Scientist: The target is an acetyltransferase (GNAT) family protein from Umboniibacter.

Target sequence: MLKKIDPISYPLVKQFYKMTRYGGAPGRQETVWGWYEGSQLIACVRIEPKGEAHFLRAMVVHPDYRGRGIGAKFLAEVMAQYEHHAIYCFPFSHLVTFYTEGGFSLCTDEGPQWFLQQYRRLSRQRDVVAMARITSKD

Starting minibinder: MSLEEIKEDLKDIKFYYDIYVKVNGSDLPKNDEDFFKWMYGDDEDGEDAERARRLARLLRRLRRFGLFSLLV

The two are predicted to dock like this:
């Protein structure tokens, strides 16, 4: 079940990410979406606004709940909240199929300057690709 | 560092202070170390940890120059 996580609960989001060895805390302007089964938080993603676009980061499914299609369902429901917005991400290369099935495409020389610059920084240190879902071009 | 960047950092500090007060039931933390440990945990590395250190330095400067009232 998809929920927008209230900032008062961000300490619990931190604990979830620490469990999966992902550090840090959500920023003031970010939106955090969670996937719940009962009262248990089992997936999280952070969405940061970038002008009219959005940056998707830190998408994680609880290790004990992987392999059940939860990640795909979670991504689809989060993307439904942003149907009229461009969304960008830098997934690890082994996740390209997952995001492609979620409506993202590889994005090789297109996009805002912040996106292209961040890709150049990340790809020097990590095996990531640049992907986008662009739903409106009016 | 531009004035606009400082203003955004002050909003970030206030954002985390407001969460701290709501969760812990106190007006302000007793010291900056407890506040930032609460906010970021023990993670000393990564992009969010570096932001935490930048905000901590700004907060210490505000206290040193008597400008802490900008947060409250």
């Amino acid at each position: 079940m998809l929920k927008k996580i209230d900032p008062i609960s961000y300490p619990l989001v931190k604990q979830f990410y620490k469990m999966t060895r992902y550090g840090g805390a959500p920023g003031r302007q970010e939106t955090v979406w969670g996937w719940y089964e009962g009262s248990q938080l089992i997936a999280c993603v952070r969405i940061e606004p970038k002008g009219e676009a959005h940056f998707l980061r830190a998408m994680v499914v609880h290790p004990d709940y992987r392999g059940r299609g939860i990640g795909a369902k979670f991504l689809a429901e989060v993307m439904a909240q942003y149907e009229h917005h461009a969304i960008y991400c830098f997934p690890f290369s082994h996740l390209v199929t997952f995001y492609t099935e979620g409506g993202f495409s590889l994005c090789t020389d297109e996009g805002p300057q912040w996106f292209l610059q961040q890709y150049r920084r990340l790809s020097r240190q990590r095996d990531v690709v640049a992907m986008a879902r662009i739903t409106s071009k009016d | 560092m531009s004035l606009e960047e400082i203003k955004e950092d002050l909003k970030d500090i206030k954002f985390y202070y407001d969460i701290y007060v709501k969760v812990n039931g106190s007006d302000l933390p007793k010291n900056d170390e407890d506040f930032f440990k609460w906010m970021y945990g023990d993670d000393e590395d990564g992009e969010d940890a570096e932001r935490a250190r930048r905000l901590a330095r700004l907060l210490r400067r505000l206290r040193r120059f008597g400008l802490f009232s900008l947060l409250v």

Colleague: All structures and effects on binding here come from computation, not from experiment.

Scientist: What does D32F do? The binder's Asp32, in helix 2, has no steady contact with the target.

Colleague: Predicted affinity increases, and this variant becomes the reference. Phe32 makes no steady contact either, but the binder's Tyr16, Phe35 and Trp38 gain packing against the target's Tyr10, Pro11 and Lys14, respectively, while its Arg51 loses a hydrogen bond to the target's Ala25 backbone. The benefit is presumably indirect.

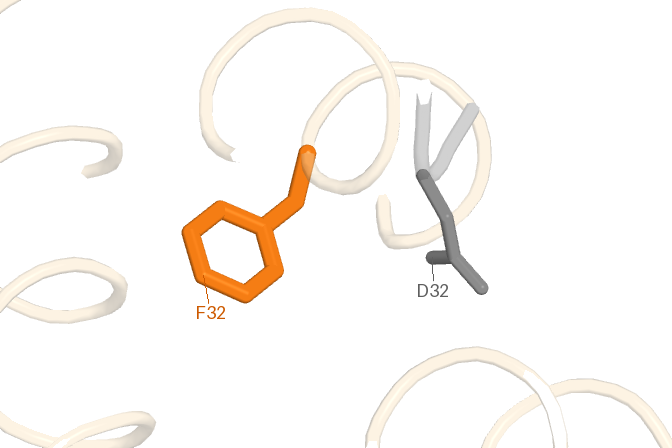
D32F, with the old binder laid onto the new pose and no target residue close enough to draw; in close-ups, old side chains are gray, new ones orange and target residues blue. These views use one predicted model apiece and draw its polar contacts as dashes; the description keeps to bonds found in a majority of the models.

Scientist: And K11E+L28S+G46D? The binder's Lys11, in helix 1, rests against the target's Arg28, while its loop residues Leu28 and Gly46 have no lasting contacts.

Colleague: It underperforms in silico, so the reference stays. Glu11 still lies against Arg28, and the other two remain unengaged. The pose shifts, and the binder's Ile19 and Phe35 leave the target's Pro7 and Pro11. That may explain the decline, but no single replacement can be blamed.

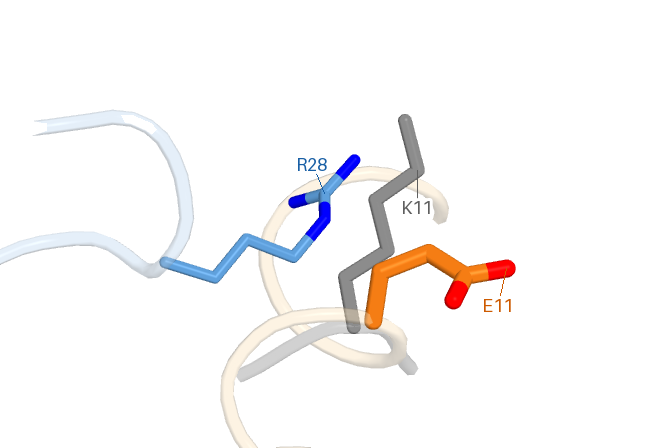
K11E beside the target's Arg28, with the old binder laid onto the new pose.

Scientist: How about E8D+I19R+W38L? The binder's Glu8 forms a salt bridge with the target's Arg28. Its Ile19 covers the target's Pro7 and Pro11, and its Trp38 lies against Pro11, Lys14 and Lys18.

Colleague: Predicted affinity decreases sharply, and no reliable pose emerges. Shortening the acid, putting a charge against the prolines and shrinking the aromatic side chain could each contribute.

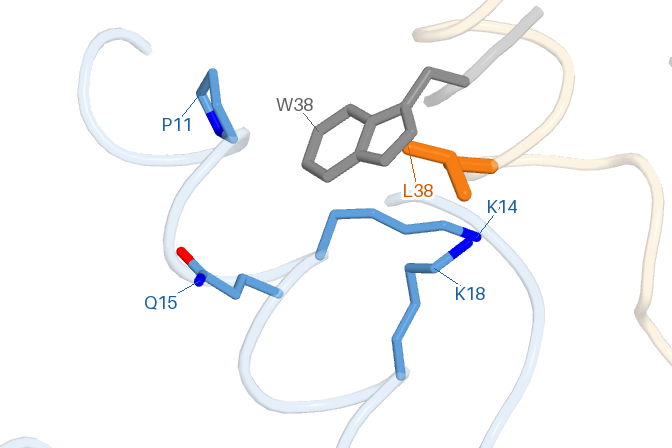
W38L laid onto the earlier pose, with the target's Pro11, Lys14, Gln15 and Lys18.

Scientist: What about I19L+D43E? The binder's Ile19 sits on those target prolines, and its loop residue Asp43 touches the target's Gly24.

Colleague: The pair is predicted to destabilize the complex. Leu19 trades the prolines for the target's Ile8, while Glu43 stays on Gly24 and adds a hydrogen bond to its backbone. Isoleucine's branching may fit the prolines better, though the two effects cannot be separated.

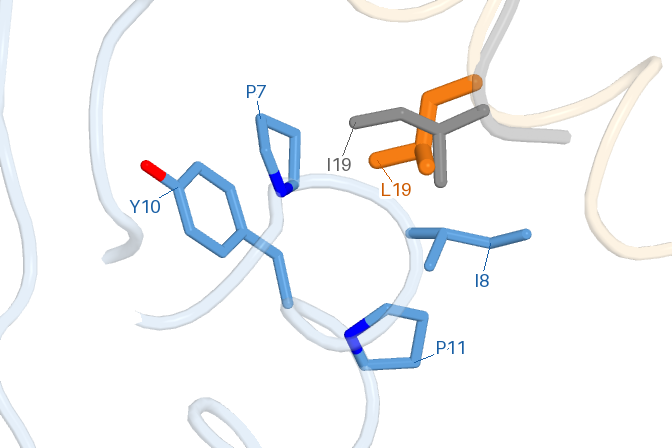
I19L with the target's Pro7, Ile8, Tyr10 and Pro11.

Scientist: And K11R+D48L? The binder's Lys11 touches the target's Arg28, and its Asp48, in helix 3, forms salt bridges with the target's Arg46 and Arg57.

Colleague: This is predicted to be very harmful. The pose moves, Arg11 puts positive charge close to Arg28, and Leu48 rests on the target's Gly24 with the salt bridges gone. Both changes plausibly worsen the charge match to an arginine-rich surface.

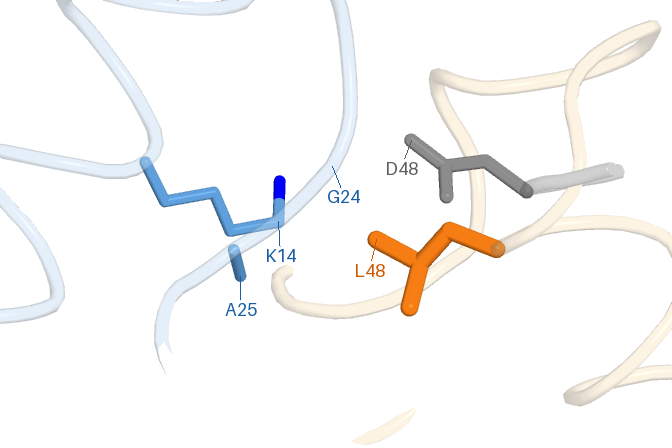
D48L with the target's Lys14, Gly24 and Ala25, the old binder laid onto the new pose.

Scientist: What happens with D9Y? The binder's Asp9, in helix 1, has no stable target contact.

Colleague: Predicted affinity decreases greatly. Tyr9 finds no partner either, but the binder shifts, and its Ile19, Phe35 and Trp38 lose packing on the target's Pro7, Pro11 and Lys14, respectively. Position 9's own contacts don't explain this; the lost charge or added bulk may act indirectly.

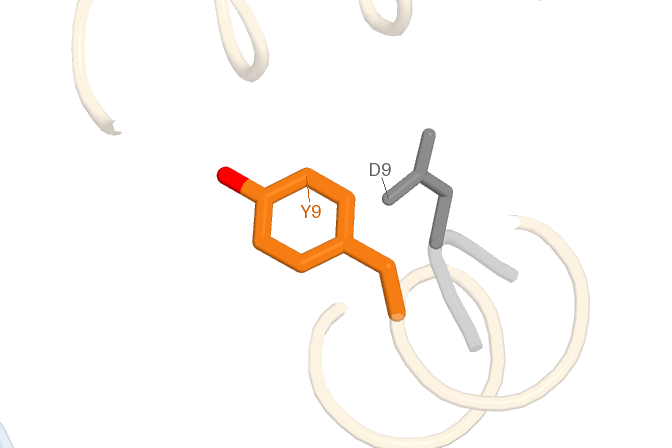
D9Y, with the old binder laid onto the new pose and no target residue within drawing range.

Scientist: How does K11E+F15Y fare? The binder's Lys11 and Phe15 both meet the target's Arg28, and Phe15 also reaches the target's Pro7 and Tyr10.

Colleague: It underperforms in silico. Glu11 only grazes Arg28, and Tyr15 keeps Arg28 but loses Pro7 and Tyr10. The added hydroxyl may suit that largely nonpolar patch poorly, although it is not tested alone.

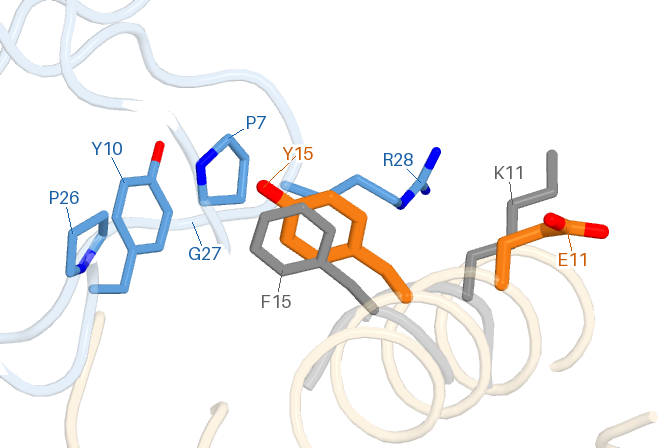
F15Y and K11E with the target's Pro7, Tyr10, Pro26, Gly27 and Arg28.

Scientist: And K11E+Y16I+Y20F? Besides Lys11 on the target's Arg28, this involves the binder's Tyr16, which touches the target's Tyr10 and hydrogen-bonds to its Pro26 backbone. The binder's Tyr20 has no steady partner.

Colleague: The combination is predicted to stabilize the complex and becomes the reference. Glu11 lies against Arg28, while Ile16 and Phe20 make no lasting contact. The binder's Phe15 gains the target's Gly27, and its Val23 and Leu28 gain the target's Pro11. Helix 1 may be better seated, and an acid should suit Arg28, but K11E also appears in variants that lose ground, so the credit stays shared.

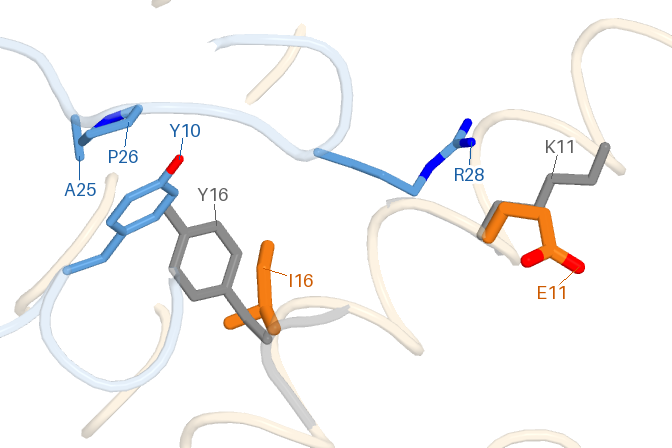
Y16I and K11E with the target's Tyr10, Ala25, Pro26 and Arg28.

Scientist: What about L28M+D48T? The binder's Leu28 now touches the target's Pro11, and its Asp48 pairs with the target's Arg46 and Arg57.

Colleague: Predicted affinity decreases. Met28 has no steady contact, and Thr48 merely brushes Arg57. A neutral side chain cannot keep the salt bridges, which is a likely cost, though the loop change may matter too.

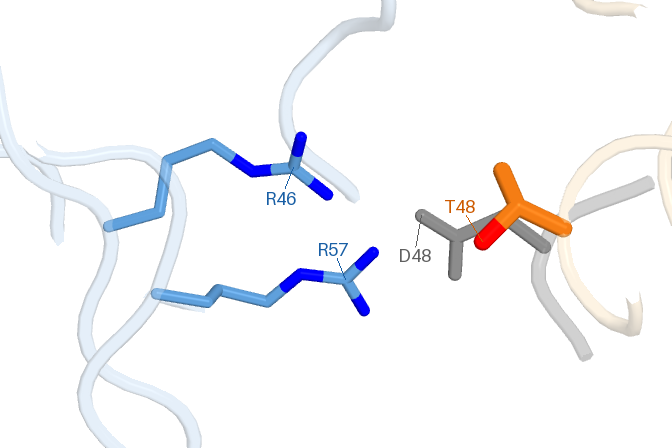
D48T with the target's Arg46 and Arg57.

Scientist: And L3E? The binder's Leu3, at the start of helix 1, makes no regular target contact.

Colleague: It is predicted to be harmless, with essentially no change, and is not carried forward. Glu3 also stays clear of the target, which probably explains the tolerance.

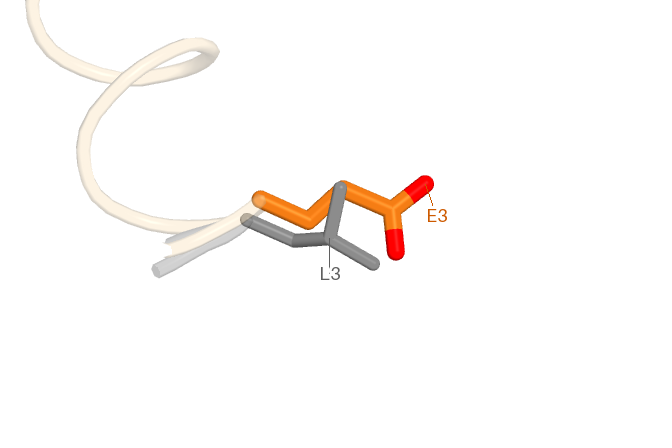
L3E, with no target residue near enough to draw.

Scientist: What does D12E+Y40I+D48E do? The binder's Asp12 pairs with the target's Arg28, and its Asp48 with Arg46 and Arg57. Its Tyr40, in helix 2, lies on the target's Ala25 and hydrogen-bonds to the Pro26 backbone.

Colleague: It is predicted to destabilize the complex. Both glutamates keep the salt bridges, and Glu12 adds packing and a backbone hydrogen bond with Arg28. Ile40 loses its hold on the target, making it the likeliest suspect.

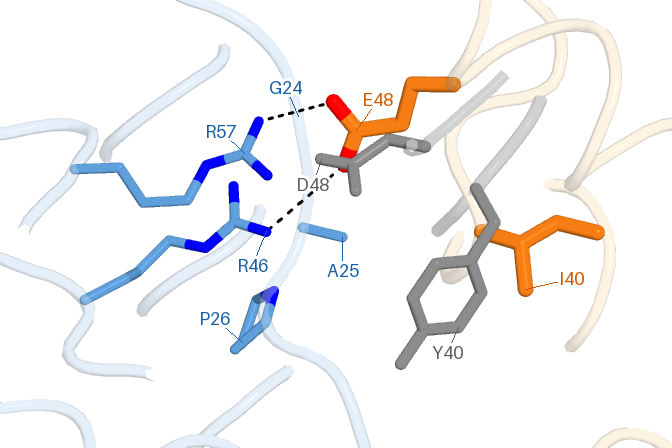
D48E and Y40I with the target's Gly24, Ala25, Pro26, Arg46 and Arg57.

Scientist: How about E8K+F15I? The binder's Glu8 pairs with the target's Arg28 and hydrogen-bonds to Gln29. Its Phe15 nestles among the target's Pro7, Tyr10, Gly27 and Arg28.

Colleague: It underperforms badly in silico, with no dependable pose. Lysine would be expected to repel Arg28, and isoleucine lacks the ring's broad face. Either could be responsible.

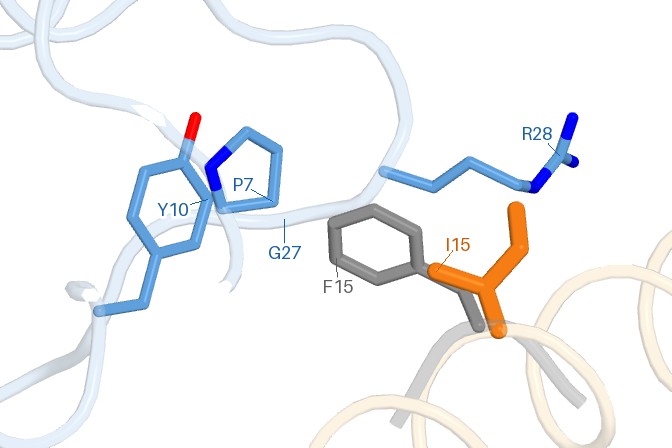
F15I laid onto the earlier pose, with the target's Pro7, Tyr10, Gly27 and Arg28.

Scientist: And Y40I alone, at the binder tyrosine that meets the target's Ala25 and Pro26?

Colleague: Predicted affinity decreases steeply. Ile40 scarcely reaches the target's Gly24, and the binder's Trp38 loses contact with the target's Gln15 and a hydrogen bond to its Lys18. Tyrosine's reach and hydroxyl probably secure this target loop. The drop is larger than with D12E+Y40I+D48E, so those longer acids may partly compensate.

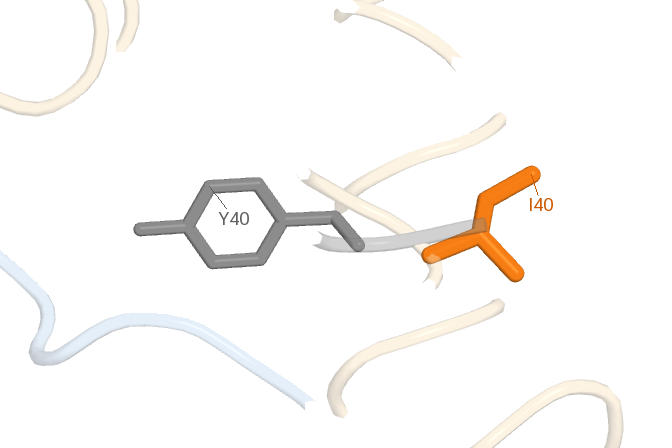
Y40I, with the old binder laid onto the new pose and no target residue close enough to show.

Scientist: What about E11Y+M39L+Y40I? The binder's Glu11 rests on the target's Arg28, and its Tyr40 on the Ala25 loop. Its Met39 touches the target's Tyr10, Pro11 and Lys14, with a backbone hydrogen bond to Lys14.

Colleague: This is predicted to be strongly harmful. The pose shifts, and although Tyr11 stays against Arg28, neither Leu39 nor Ile40 holds a contact. Helix 2 seems to lose its grip, but Y40I is costly by itself, so this says little about the others.

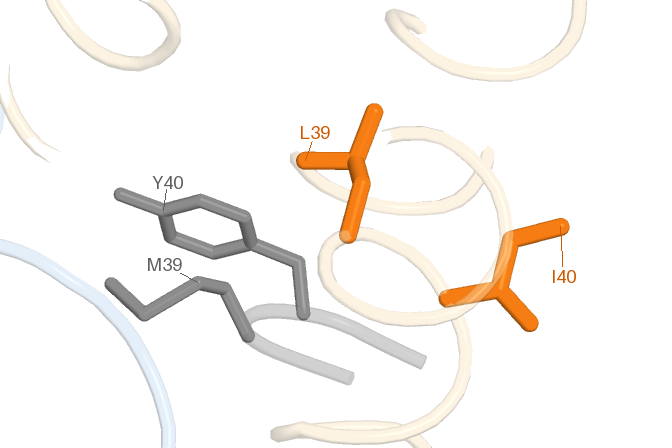
M39L and Y40I, with the old binder laid onto the new pose and no target residue in drawing range.

Scientist: And E11Q+I19Y+V23Q? In the binder's helix 1, Glu11 meets the target's Arg28, Ile19 its Pro7, Tyr10 and Pro11, and Val23 its Pro11.

Colleague: It is predicted to destabilize the complex severely, and no convincing pose is found. Tyrosine may crowd the prolines, and the glutamines replace a charge and a nonpolar contact. Their individual effects are unknown.

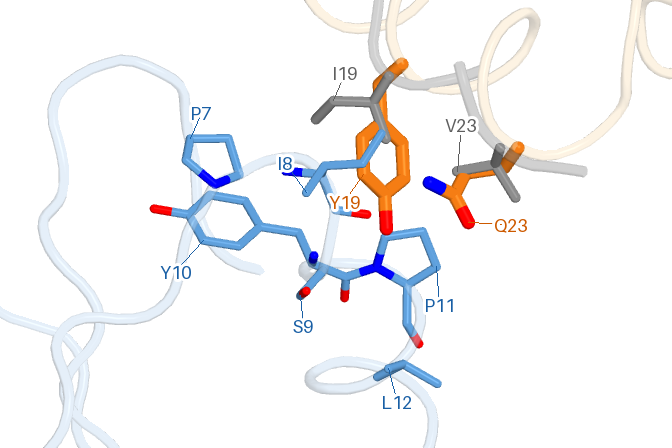
I19Y and V23Q laid onto the earlier pose, with the target's Pro7, Ile8, Ser9, Tyr10, Pro11 and Leu12.

Scientist: What happens with D42H? The binder's loop residue Asp42 forms salt bridges with the target's Lys14 and Lys18 and hydrogen-bonds to its Gly24 backbone.

Colleague: Predicted affinity decreases. His42 keeps none of those contacts, and the binder's Trp38 also loses Lys18. The neighboring Asp43 picks up Lys14, apparently without making up the loss. The lysines seem to favor an acid at 42.

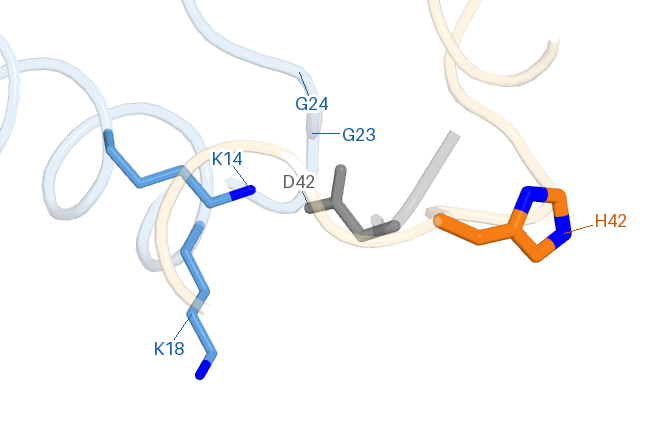
D42H with the target's Lys14, Lys18, Gly23 and Gly24.

Scientist: How does L28S+A56L fare? The binder's Leu28 touches the target's Pro11, while its Ala56, in helix 3, has no steady contact.

Colleague: It outperforms the reference in silico and takes its place. Neither new residue holds onto the target, and the binder's Val23 moves from the target's Pro11 to Ile8. These contacts don't explain the gain. L28S also belongs to an earlier variant that underperforms, so context may matter.

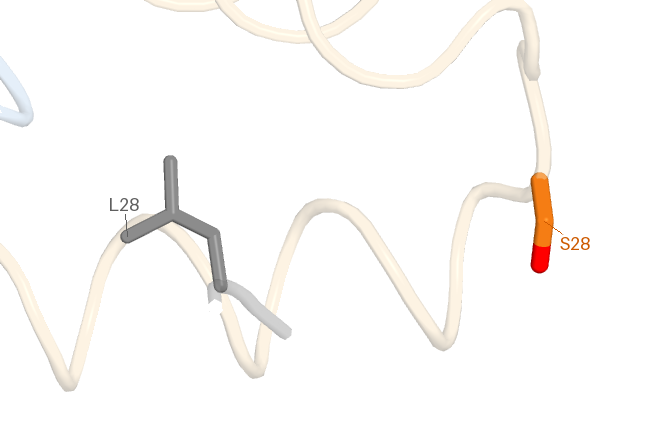
L28S, with the old binder laid onto the new pose and no target residue near enough to show.

Scientist: And M39L alone? The binder's Met39 still lies against the target's Tyr10, Pro11 and Lys14, with its backbone hydrogen bond to Lys14.

Colleague: Predicted affinity decreases drastically, leaving no trustworthy pose. Leucine is also hydrophobic, so shape is the likely issue: methionine's long, flexible chain may fit where a branched one cannot.

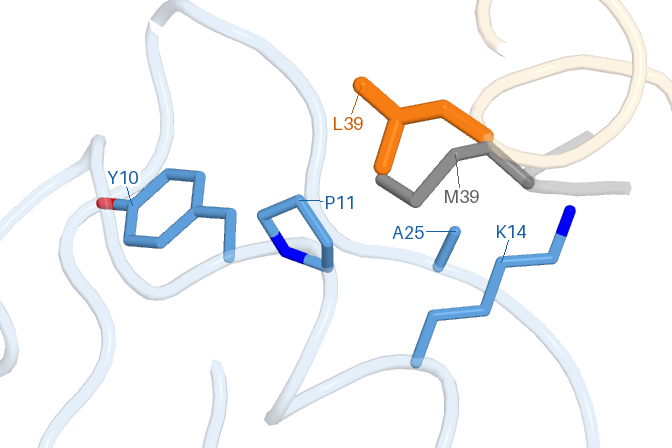
M39L with the target's Tyr10, Pro11, Lys14 and Ala25.

Scientist: Which design is best overall?

Colleague: The one carrying K11E+Y16I+Y20F+L28S+D32F+A56L. It far outperforms the start in silico and has a confidently predicted interface, though among the new side chains only Glu11 steadily touches the target.

Final sequence: MSLEEIKEDLEDIKFIYDIFVKVNGSDSPKNFEDFFKWMYGDDEDGEDAERARRLLRLLRRLRRFGLFSLLV

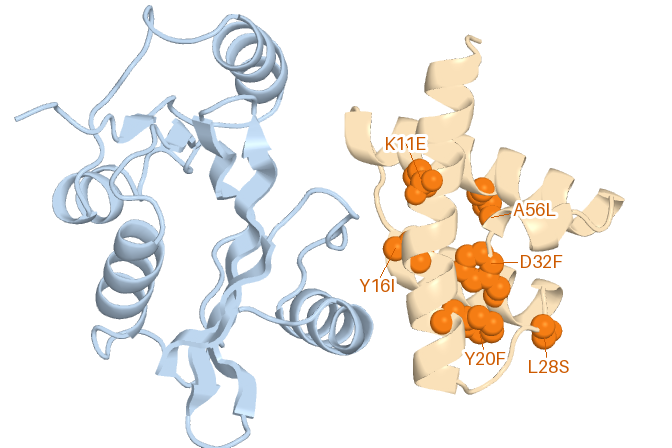
The final complex, with the target pale blue, the binder pale orange and side chains that differ from the start as orange spheres.

Scientist: So what does this target want from a binder?

Colleague: The predictions favor nonpolar packing on the target's Pro7, Tyr10 and Pro11, supplied by the binder's Phe15, Ile19, Phe35, Trp38 and Met39, plus Tyr40 reaching the target's Ala25 and Pro26. They also favor acids facing the target's positive charges: Glu8, Glu11 and Asp12 around Arg28, Asp42 at Lys14, Asp48 at Arg57 and Glu47 at Arg121. Single replacements support Met39, Tyr40 and Asp42 most directly; the rest relies on combined changes or modelled contacts.

They disfavor removing those acids, placing positive charge near Arg28, putting bulky or polar groups against the prolines, and using leucine at 39 or isoleucine at 40. Binder positions without target contacts deserve care too, since Phe32 is predicted to be helpful and Tyr9 very harmful.